# Fitting a minibinder to an ESX-1 secretion-associated protein

The surface this binder covers is a long, mostly helical face of an ESX-1 secretion-associated protein from Streptacidiphilus. Alanines, leucines and aromatic residues run along it, interspersed with acidic side chains. The binder has 79 residues, arranged as two helices joined by a loop.

Target sequence: MTDQQFEIDVPAVLNLAQDYHAEAQGLTTDAMAFGSDAARIGQAFGVLGICDGAAEQYAGLLTSALKALGIAAETLDAEAEQLGRTTQIYMENEEQTRQRFGRVHQSF

Starting binder: DRRRREIRRILREALEFLRRIFERFRERAESLRDRVRRVRRIGPEIVERIERDIRRFLDDAERFFREFARLLERLIREV

The predicted pose of the binder on its target:
């Protein structure tokens, strides 16, 4: 069980970190597209004269959705950063281990 | 009358776009979850943290998109 943490698949973890960054970019792009379409729809409320509070409820939901997407994107970037640090720590520990035992094997 | 049909059309387009954005978000989250499960020897604490975060994001996004969809569906009926 703990042995699994000492044998991290570094290339797979780094690839996963890049996947997280890519998905954060995708969420940001989706949020911008959604915000742009939602703003156009909000203008239609004004042009069409709907005044029963629907425009305000729509604006409130739009603001909450954009904030949630932004937080999701930021969290995915933070997860990618933590994956990178995990890999860095593992590689530093592995290098330290090699330096300790490297002299024993140099005669080969 | 014509205004009502145009409003309904705009609202239906918004609803369809909202559904597509949520589906893309869900697919991204599930793809990441599946990739984490396939990485051997990443550490059980890391896997648990990532899966918990993905579940929270998916639950939050689903809740917001459901509320948004309910609003749009109601407006389509009332206009």
């Amino acid at each position: 069980m703990t042995d699994q943490q000492f044998e991290i698949d570094v290339p797979a973890v780094l690839n996963l970190a890049q996947d997280y960054h890519a998905e954060a970019q995708g969420l940001t792009t989706d949020a911008m597209a959604f915000g742009s379409d939602a703003a156009r729809i909000g203008q239609a409320f004004g042009v069409l004269g709907i005044c029963d509070g629907a425009a305000e409820q729509y604006a409130g939901l739009l603001t909450s959705a954009l904030k949630a997407l932004g937080i999701a994107a930021e969290t995915l970037d933070a997860e990618a950063e933590q994956l990178g640090r995990t890999t860095q720590i593992y590689m530093e520990n592995e290098e330290q281990t090699r330096q300790r035992f490297g002299r024993v094997h140099q005669s080969f | 009358d014509r205004r009502r049909r145009e409003i309904r059309r705009i609202l239906r387009e918004a609803l369809e776009f909202l559904r597509r954005i949520f589906e893309r978000f869900r697919e991204r989250a599930e793809s990441l979850r599946d990739r984490v499960r396939r990485v051997r020897r990443i550490g059980p604490e890391i896997v648990e943290r990532i899966e918990r975060d993905i579940r929270r994001f998916l639950d939050d996004a689903e809740r917001f998109f459901r509320e948004f969809a309910r609003l749009l569906e109601r407006l389509i009926r009332e206009v």

All structures and outcomes here are computed rather than measured, so every effect on binding is a prediction. Each mutant makes one change to the incumbent, the best binder so far.

## 1. Leucine 32 to phenylalanine

In the binder's first helix, Leu32 rests against the target's Asp19, Tyr20 and Glu23. What happens when it becomes phenylalanine?

The mutant scores below the starting design, which remains the incumbent. It cannot be placed reliably on the target, so its contacts are unknown. The rigid ring may be too bulky for a space that accommodates leucine.

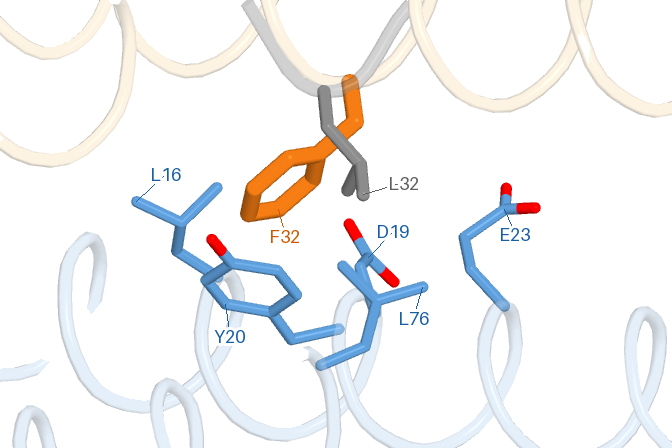
Leucine 32 to phenylalanine, with the old side chain in gray, the new one in orange, and target residues Leu16, Asp19, Tyr20, Glu23 and Leu76 in blue. In every panel, a dashed line is a polar contact in that particular model; only those that persist from model to model count as bonds in the text.

## 2. Leucine 11 to isoleucine

Leu11, also in the binder's first helix, touches target Phe45. Does it matter if isoleucine moves the side chain's branch closer to the backbone?

The two designs score about the same, and leucine stays. Ile11 still meets Phe45, suggesting that either hydrophobic shape can supply this contact.

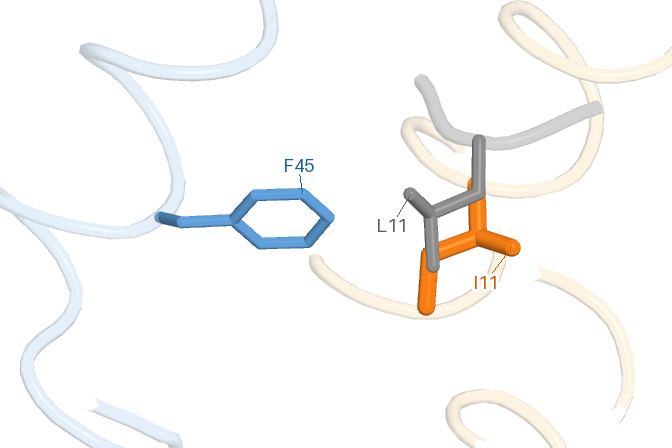
Leucine 11 to isoleucine, beside target Phe45.

## 3. Valine 79 to alanine

The binder ends in Val79, which has no consistent partner on the target. What does trimming it to alanine do?

Little changes in silico, so valine is retained. Alanine likewise makes no lasting contact, and the interface probably has little to lose here.

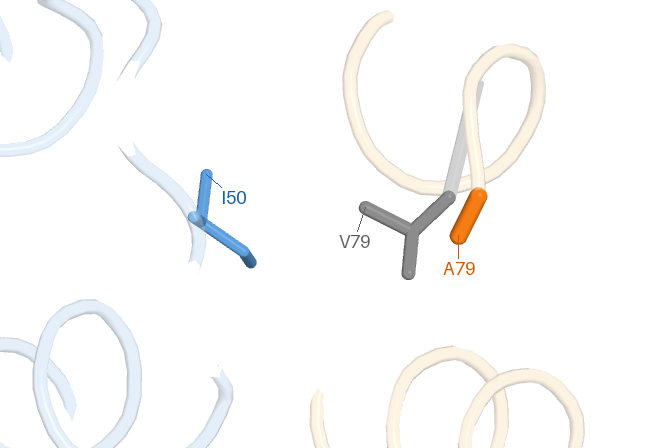
Valine 79 to alanine, shown with target Ile50.

## 4. Arginine 28 to glutamine

From the binder's first helix, Arg28 lies against the target's Glu23 and Gly26 and forms salt bridges with Glu23 and Asp30. How does neutral glutamine compare?

It underperforms the incumbent in silico and is dropped. The modelled placement is too uncertain to reveal new contacts. Glutamine can donate hydrogen bonds, but it lacks arginine's reach and charge, which probably matter between these acidic residues.

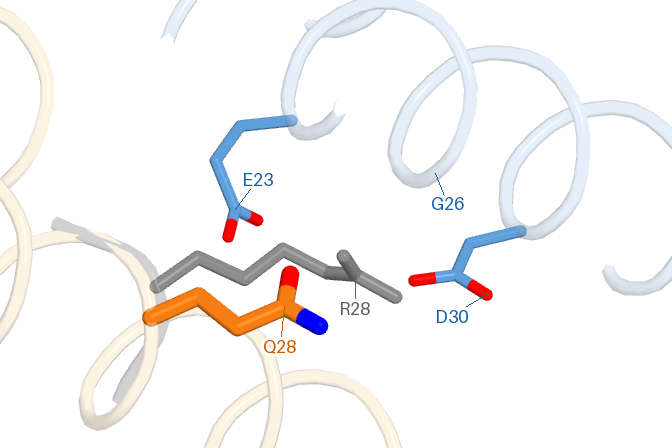
Arginine 28 to glutamine, overlaid on the earlier design's pose, with target Glu23, Gly26 and Asp30.

## 5. Arginine 35 to lysine

Farther along that helix, binder Arg35 leans on target Asp19 and forms a salt bridge with it. What follows from putting lysine here?

The result is roughly a tie, leaving arginine in place. Lys35 gives up the packing but preserves the salt bridge, so positive charge may be the more relevant feature.

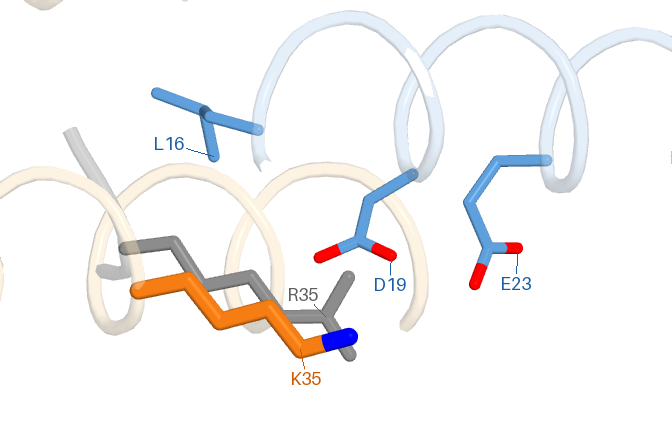
Arginine 35 to lysine, with target Leu16, Asp19 and Glu23.

## 6. Leucine 71 to phenylalanine

In the binder's second helix, Leu71 contacts target Gln57 and Leu61. How does phenylalanine fare in its place?

This mutant scores far above the incumbent and replaces it. Phe71 keeps those partners and also reaches the target's Ala54 and Tyr58. The broad ring plausibly covers nonpolar surface that leucine leaves open.

More distant shifts may contribute. Binder Phe25 gains contact with target Leu69, binder Ile50 meets target Glu79, and a backbone hydrogen bond links binder Leu32 with target Tyr20. Meanwhile, binder Phe68 leaves target Ala65.

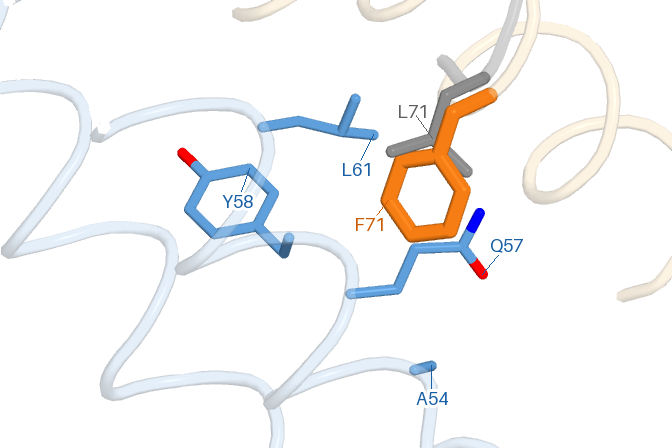
Leucine 71 to phenylalanine, among target Ala54, Gln57, Tyr58 and Leu61.

## 7. Arginine 28 to serine

With Phe71 now in the binder, its Arg28 still pairs with target Glu23 and Asp30 and touches Gly26. What is the effect of a small, polar serine?

The mutant falls far below the incumbent, and arginine stays. Ser28 hydrogen bonds to Glu23, but the salt bridges disappear. Binder Ile21 picks up target Asp30, while binder Arg3 leaves target Leu48 and binder Arg41 loses its backbone hydrogen bond to target Asp9. Together with the glutamine result, this suggests that polarity alone cannot replace a long, positive side chain here.

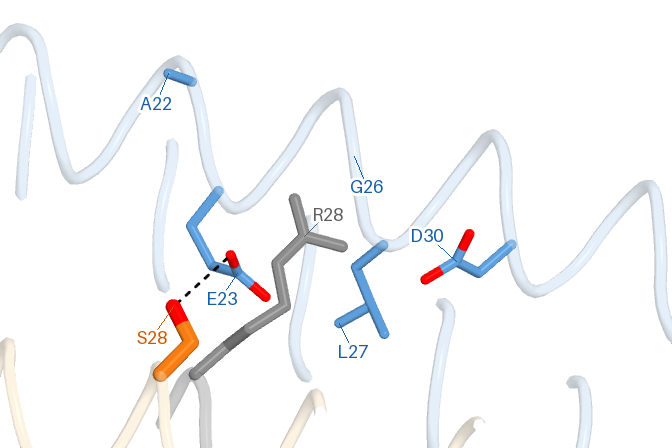
Arginine 28 to serine, with target Ala22, Glu23, Gly26, Leu27 and Asp30.

## 8. Glycine 43 to proline

Gly43 sits in the binder's connecting loop without any persistent target contact. What happens when flexible glycine gives way to constrained proline?

The mutant scores about level with the incumbent and is not adopted. Pro43 meets target Phe6 and Ile8, and binder Ile46 gains target Thr86, though binder Arg3 loses target Leu48. Extra contacts need not improve predicted binding, and these do not explain the tie.

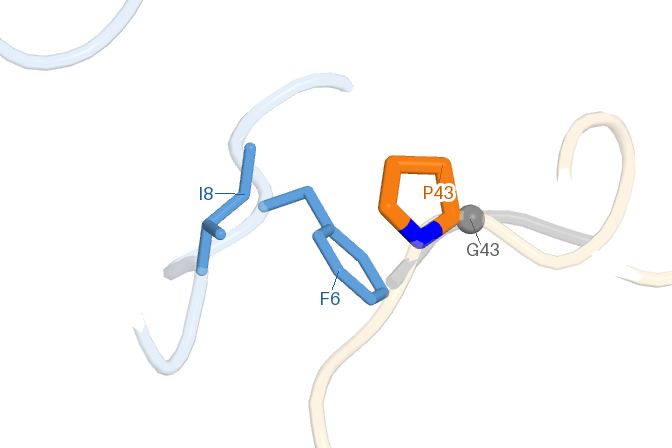
Glycine 43 to proline, beside target Phe6 and Ile8.

## 9. Leucine 75 to phenylalanine

One helical turn beyond binder Phe71, Leu75 sits against the target's Phe45 and Ala54. How does a ring perform at this position?

It underperforms by a wide margin in silico, so leucine remains. Phe75 reaches only the same partners, and binder Arg41 loses its contact with target Ile8. The added bulk may disturb how the binder sits, although the contacts alone do not account for so large a drop.

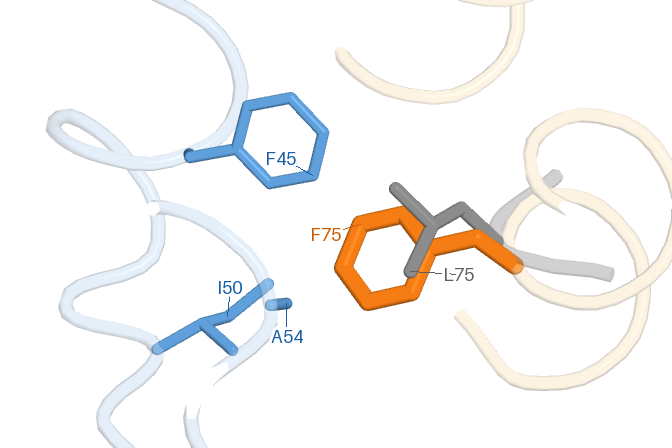
Leucine 75 to phenylalanine, with target Phe45, Ile50 and Ala54.

## 10. Isoleucine 10 to glutamine

Ile10, in the binder's first helix, lies against target Ile41. What does a polar glutamine do here?

Neither design clearly outperforms the other in silico, and isoleucine is kept. Gln10 only grazes target Ile41 and Ala44. Target Ile50 trades binder Ile7 for binder Val79, while binder Arg28 and Arg41 lose packing with target Gly26 and Ile8, respectively. Close hydrophobic contact at position 10 appears dispensable.

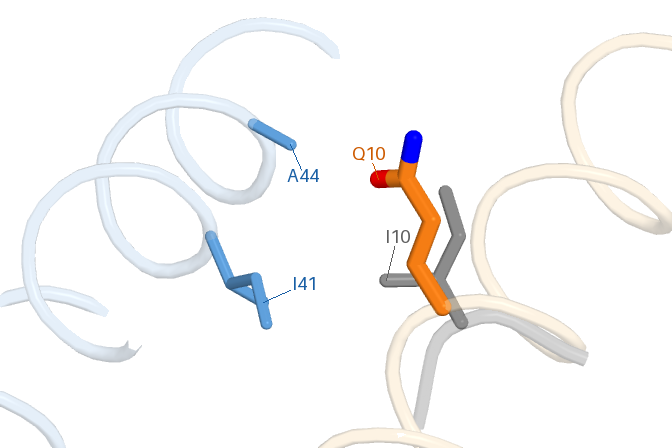
Isoleucine 10 to glutamine, near target Ile41 and Ala44.

## 11. Arginine 49 to leucine

Early in the binder's second helix, Arg49 makes a salt bridge with target Glu79 and a hydrogen bond to target Gln82. How does hydrophobic leucine compare?

The mutant scores far below the incumbent and is discarded. Leu49 finds no regular partner. Binder Ile50 and Asp53 also lose packing with target Glu79 and Thr75, respectively, and the backbone hydrogen bond between binder Leu32 and target Tyr20 disappears. The likely cause is that leucine offers this polar patch neither a charge nor a side-chain hydrogen bond.

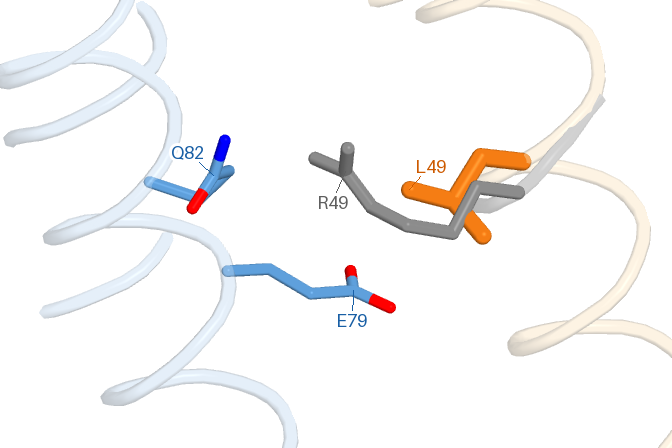
Arginine 49 to leucine, with target Glu79 and Gln82.

## 12. Phenylalanine 65 to leucine

Phe65 extends from the binder's second helix to the target's Ala65 and Leu69. What comes of using the smaller leucine?

In silico, this mutant greatly underperforms the incumbent, which keeps its ring. Leu65 has no sustained target contact, presumably because it is too short. Binder Val36 gains target Tyr20, but binder Leu32 loses its backbone hydrogen bond to that residue, and the salt bridge from binder Arg41 to target Glu7 breaks.

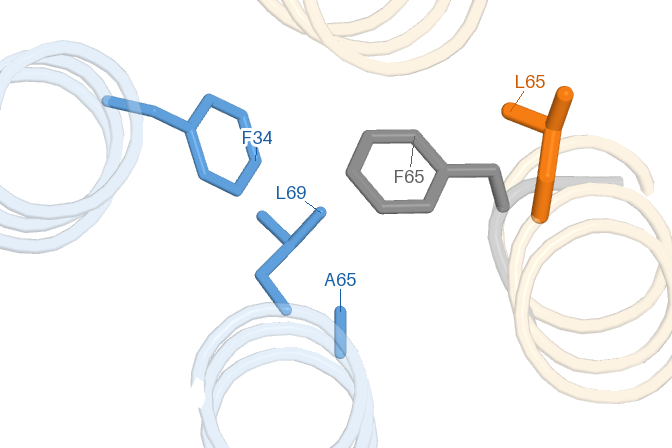
Phenylalanine 65 to leucine, with target Phe34, Ala65 and Leu69.

## 13. Isoleucine 7 to leucine

Near the start of the binder's first helix, Ile7 touches Leu48 and Ile50 in a target loop. How does its isomer leucine fare?

It scores on a par with the incumbent, and the change is not carried forward. Leu7 keeps the same partners, suggesting that this loop accepts either branching pattern.

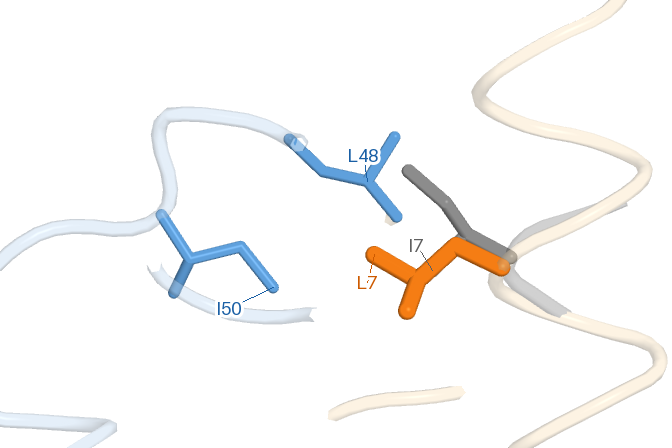
Isoleucine 7 to leucine, beside target Leu48 and Ile50.

## 14. Aspartate 53 to alanine

Asp53, in the binder's second helix, touches target Thr75 and lies near target Glu79, another negative charge. What happens when it becomes alanine?

The mutant scores far below the incumbent, so aspartate stays. No dependable bound arrangement emerges, leaving the cause unclear. Removing charge repulsion might be expected to help, but aspartate may matter more for its packing or for positioning the binder's nearby Arg49.

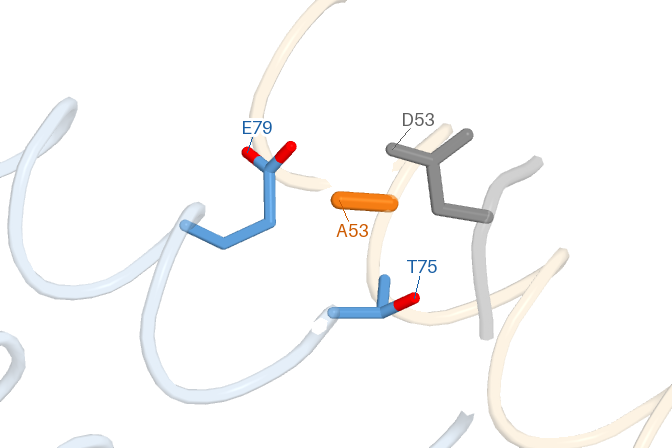
Aspartate 53 to alanine, with target Thr75 and Glu79.

## 15. Phenylalanine 64 to tyrosine

In the same binder helix, Phe64 lies over the target's Ser64 and Ala68. What is the effect of adding a hydroxyl to the ring?

The mutant outperforms the incumbent in silico and takes its place. Tyr64 keeps the same partners, and binder Ile46 gains contact with target Thr86. The hydroxyl may suit partly exposed surroundings, but no new hydrogen bond appears, and the local contacts do not explain the gain.

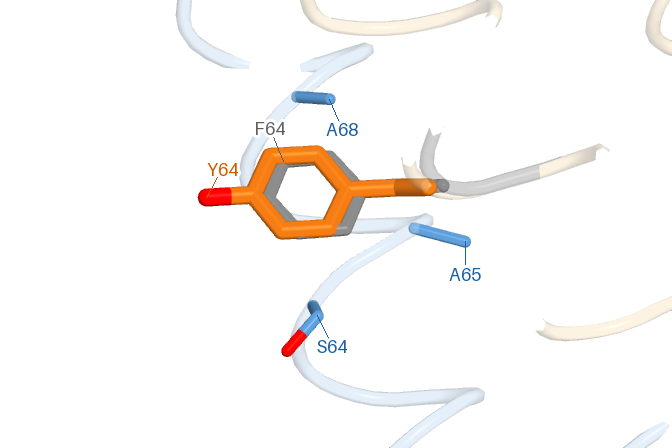
Phenylalanine 64 to tyrosine, with target Ser64, Ala65 and Ala68.

## 16. Phenylalanine 17 to leucine

The incumbent now carries Phe71 and Tyr64. In its first helix, Phe17 contacts target Phe34 and Asp37. How does leucine perform there?

It scores above phenylalanine, making this mutant the new incumbent. Leu17 preserves those contacts. Binder Glu13 gains a salt bridge with target Arg40 and packing against target Ile41, and binder Ile21 reaches target Asp30, although binder Phe65 loses target Phe34. A smaller side chain may let this stretch of helix settle closer to the target.

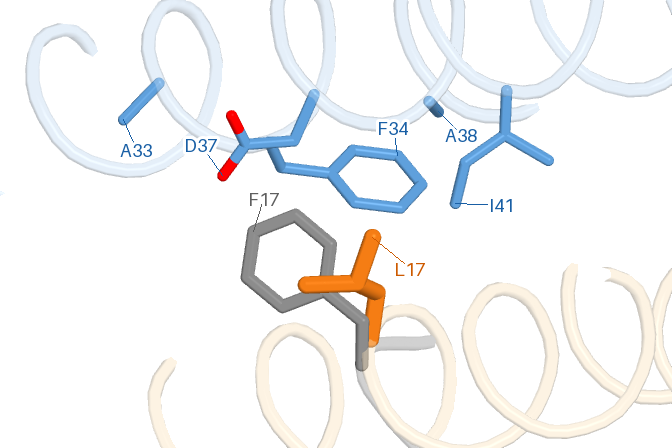
Phenylalanine 17 to leucine, among target Ala33, Phe34, Asp37, Ala38 and Ile41.

## 17. Isoleucine 10 to leucine

With Leu17 carried forward, the binder's Ile10 touches target Ile41 and Leu48. What does leucine do at this position?

The mutant and the incumbent score much alike, so isoleucine stays. Leu10 contacts target Ile41, Ala44 and Phe45, and binder Ala14 gains target Tyr58. As with glutamine, the contacts shift to little effect, which points to a tolerant position.

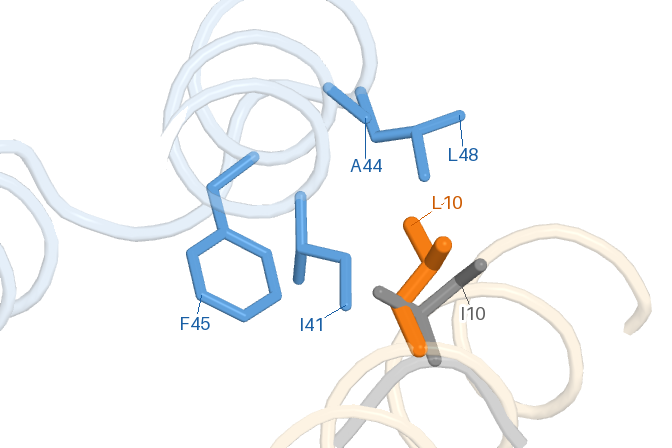
Isoleucine 10 to leucine, with target Ile41, Ala44, Phe45 and Leu48.

## What this target wants from a binder

The best design combines leucine 71 to phenylalanine, phenylalanine 64 to tyrosine and phenylalanine 17 to leucine. It scores far above the starting design, and its interface is predicted with confidence.

Final binder: DRRRREIRRILREALELLRRIFERFRERAESLRDRVRRVRRIGPEIVERIERDIRRFLDDAERYFREFARFLERLIREV

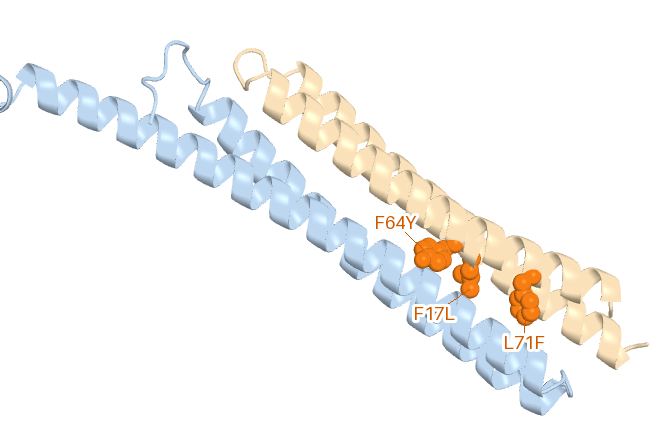
The final complex, with the target in pale blue, the binder in pale orange, and side chains that differ from the start as orange spheres.

The predictions favor hydrophobic side chains sized to each site. On the binder's second helix, that means phenylalanine at 71 against target Ala54, Gln57, Tyr58 and Leu61, phenylalanine at 65 reaching target Ala65 and Leu69, and tyrosine at 64 over target Ser64 and Ala68. At binder positions 17, 32 and 75, leucine is preferred to phenylalanine.

They also favor long, positive side chains opposite the target's acids: binder Arg28 facing target Glu23 and Asp30, and binder Arg49 facing target Glu79. Either arginine or lysine serves at binder position 35, opposite target Asp19. Binder positions 7, 10, 11, 43 and 79 tolerate the changes tried without clear benefit.

For predicted binding, the things to avoid are removing the charge at binder position 28 or 49, enlarging 32 or 75 to phenylalanine, and shortening 65 to leucine. The predictions also favor keeping binder Asp53 over alanine, despite the like charge across the interface.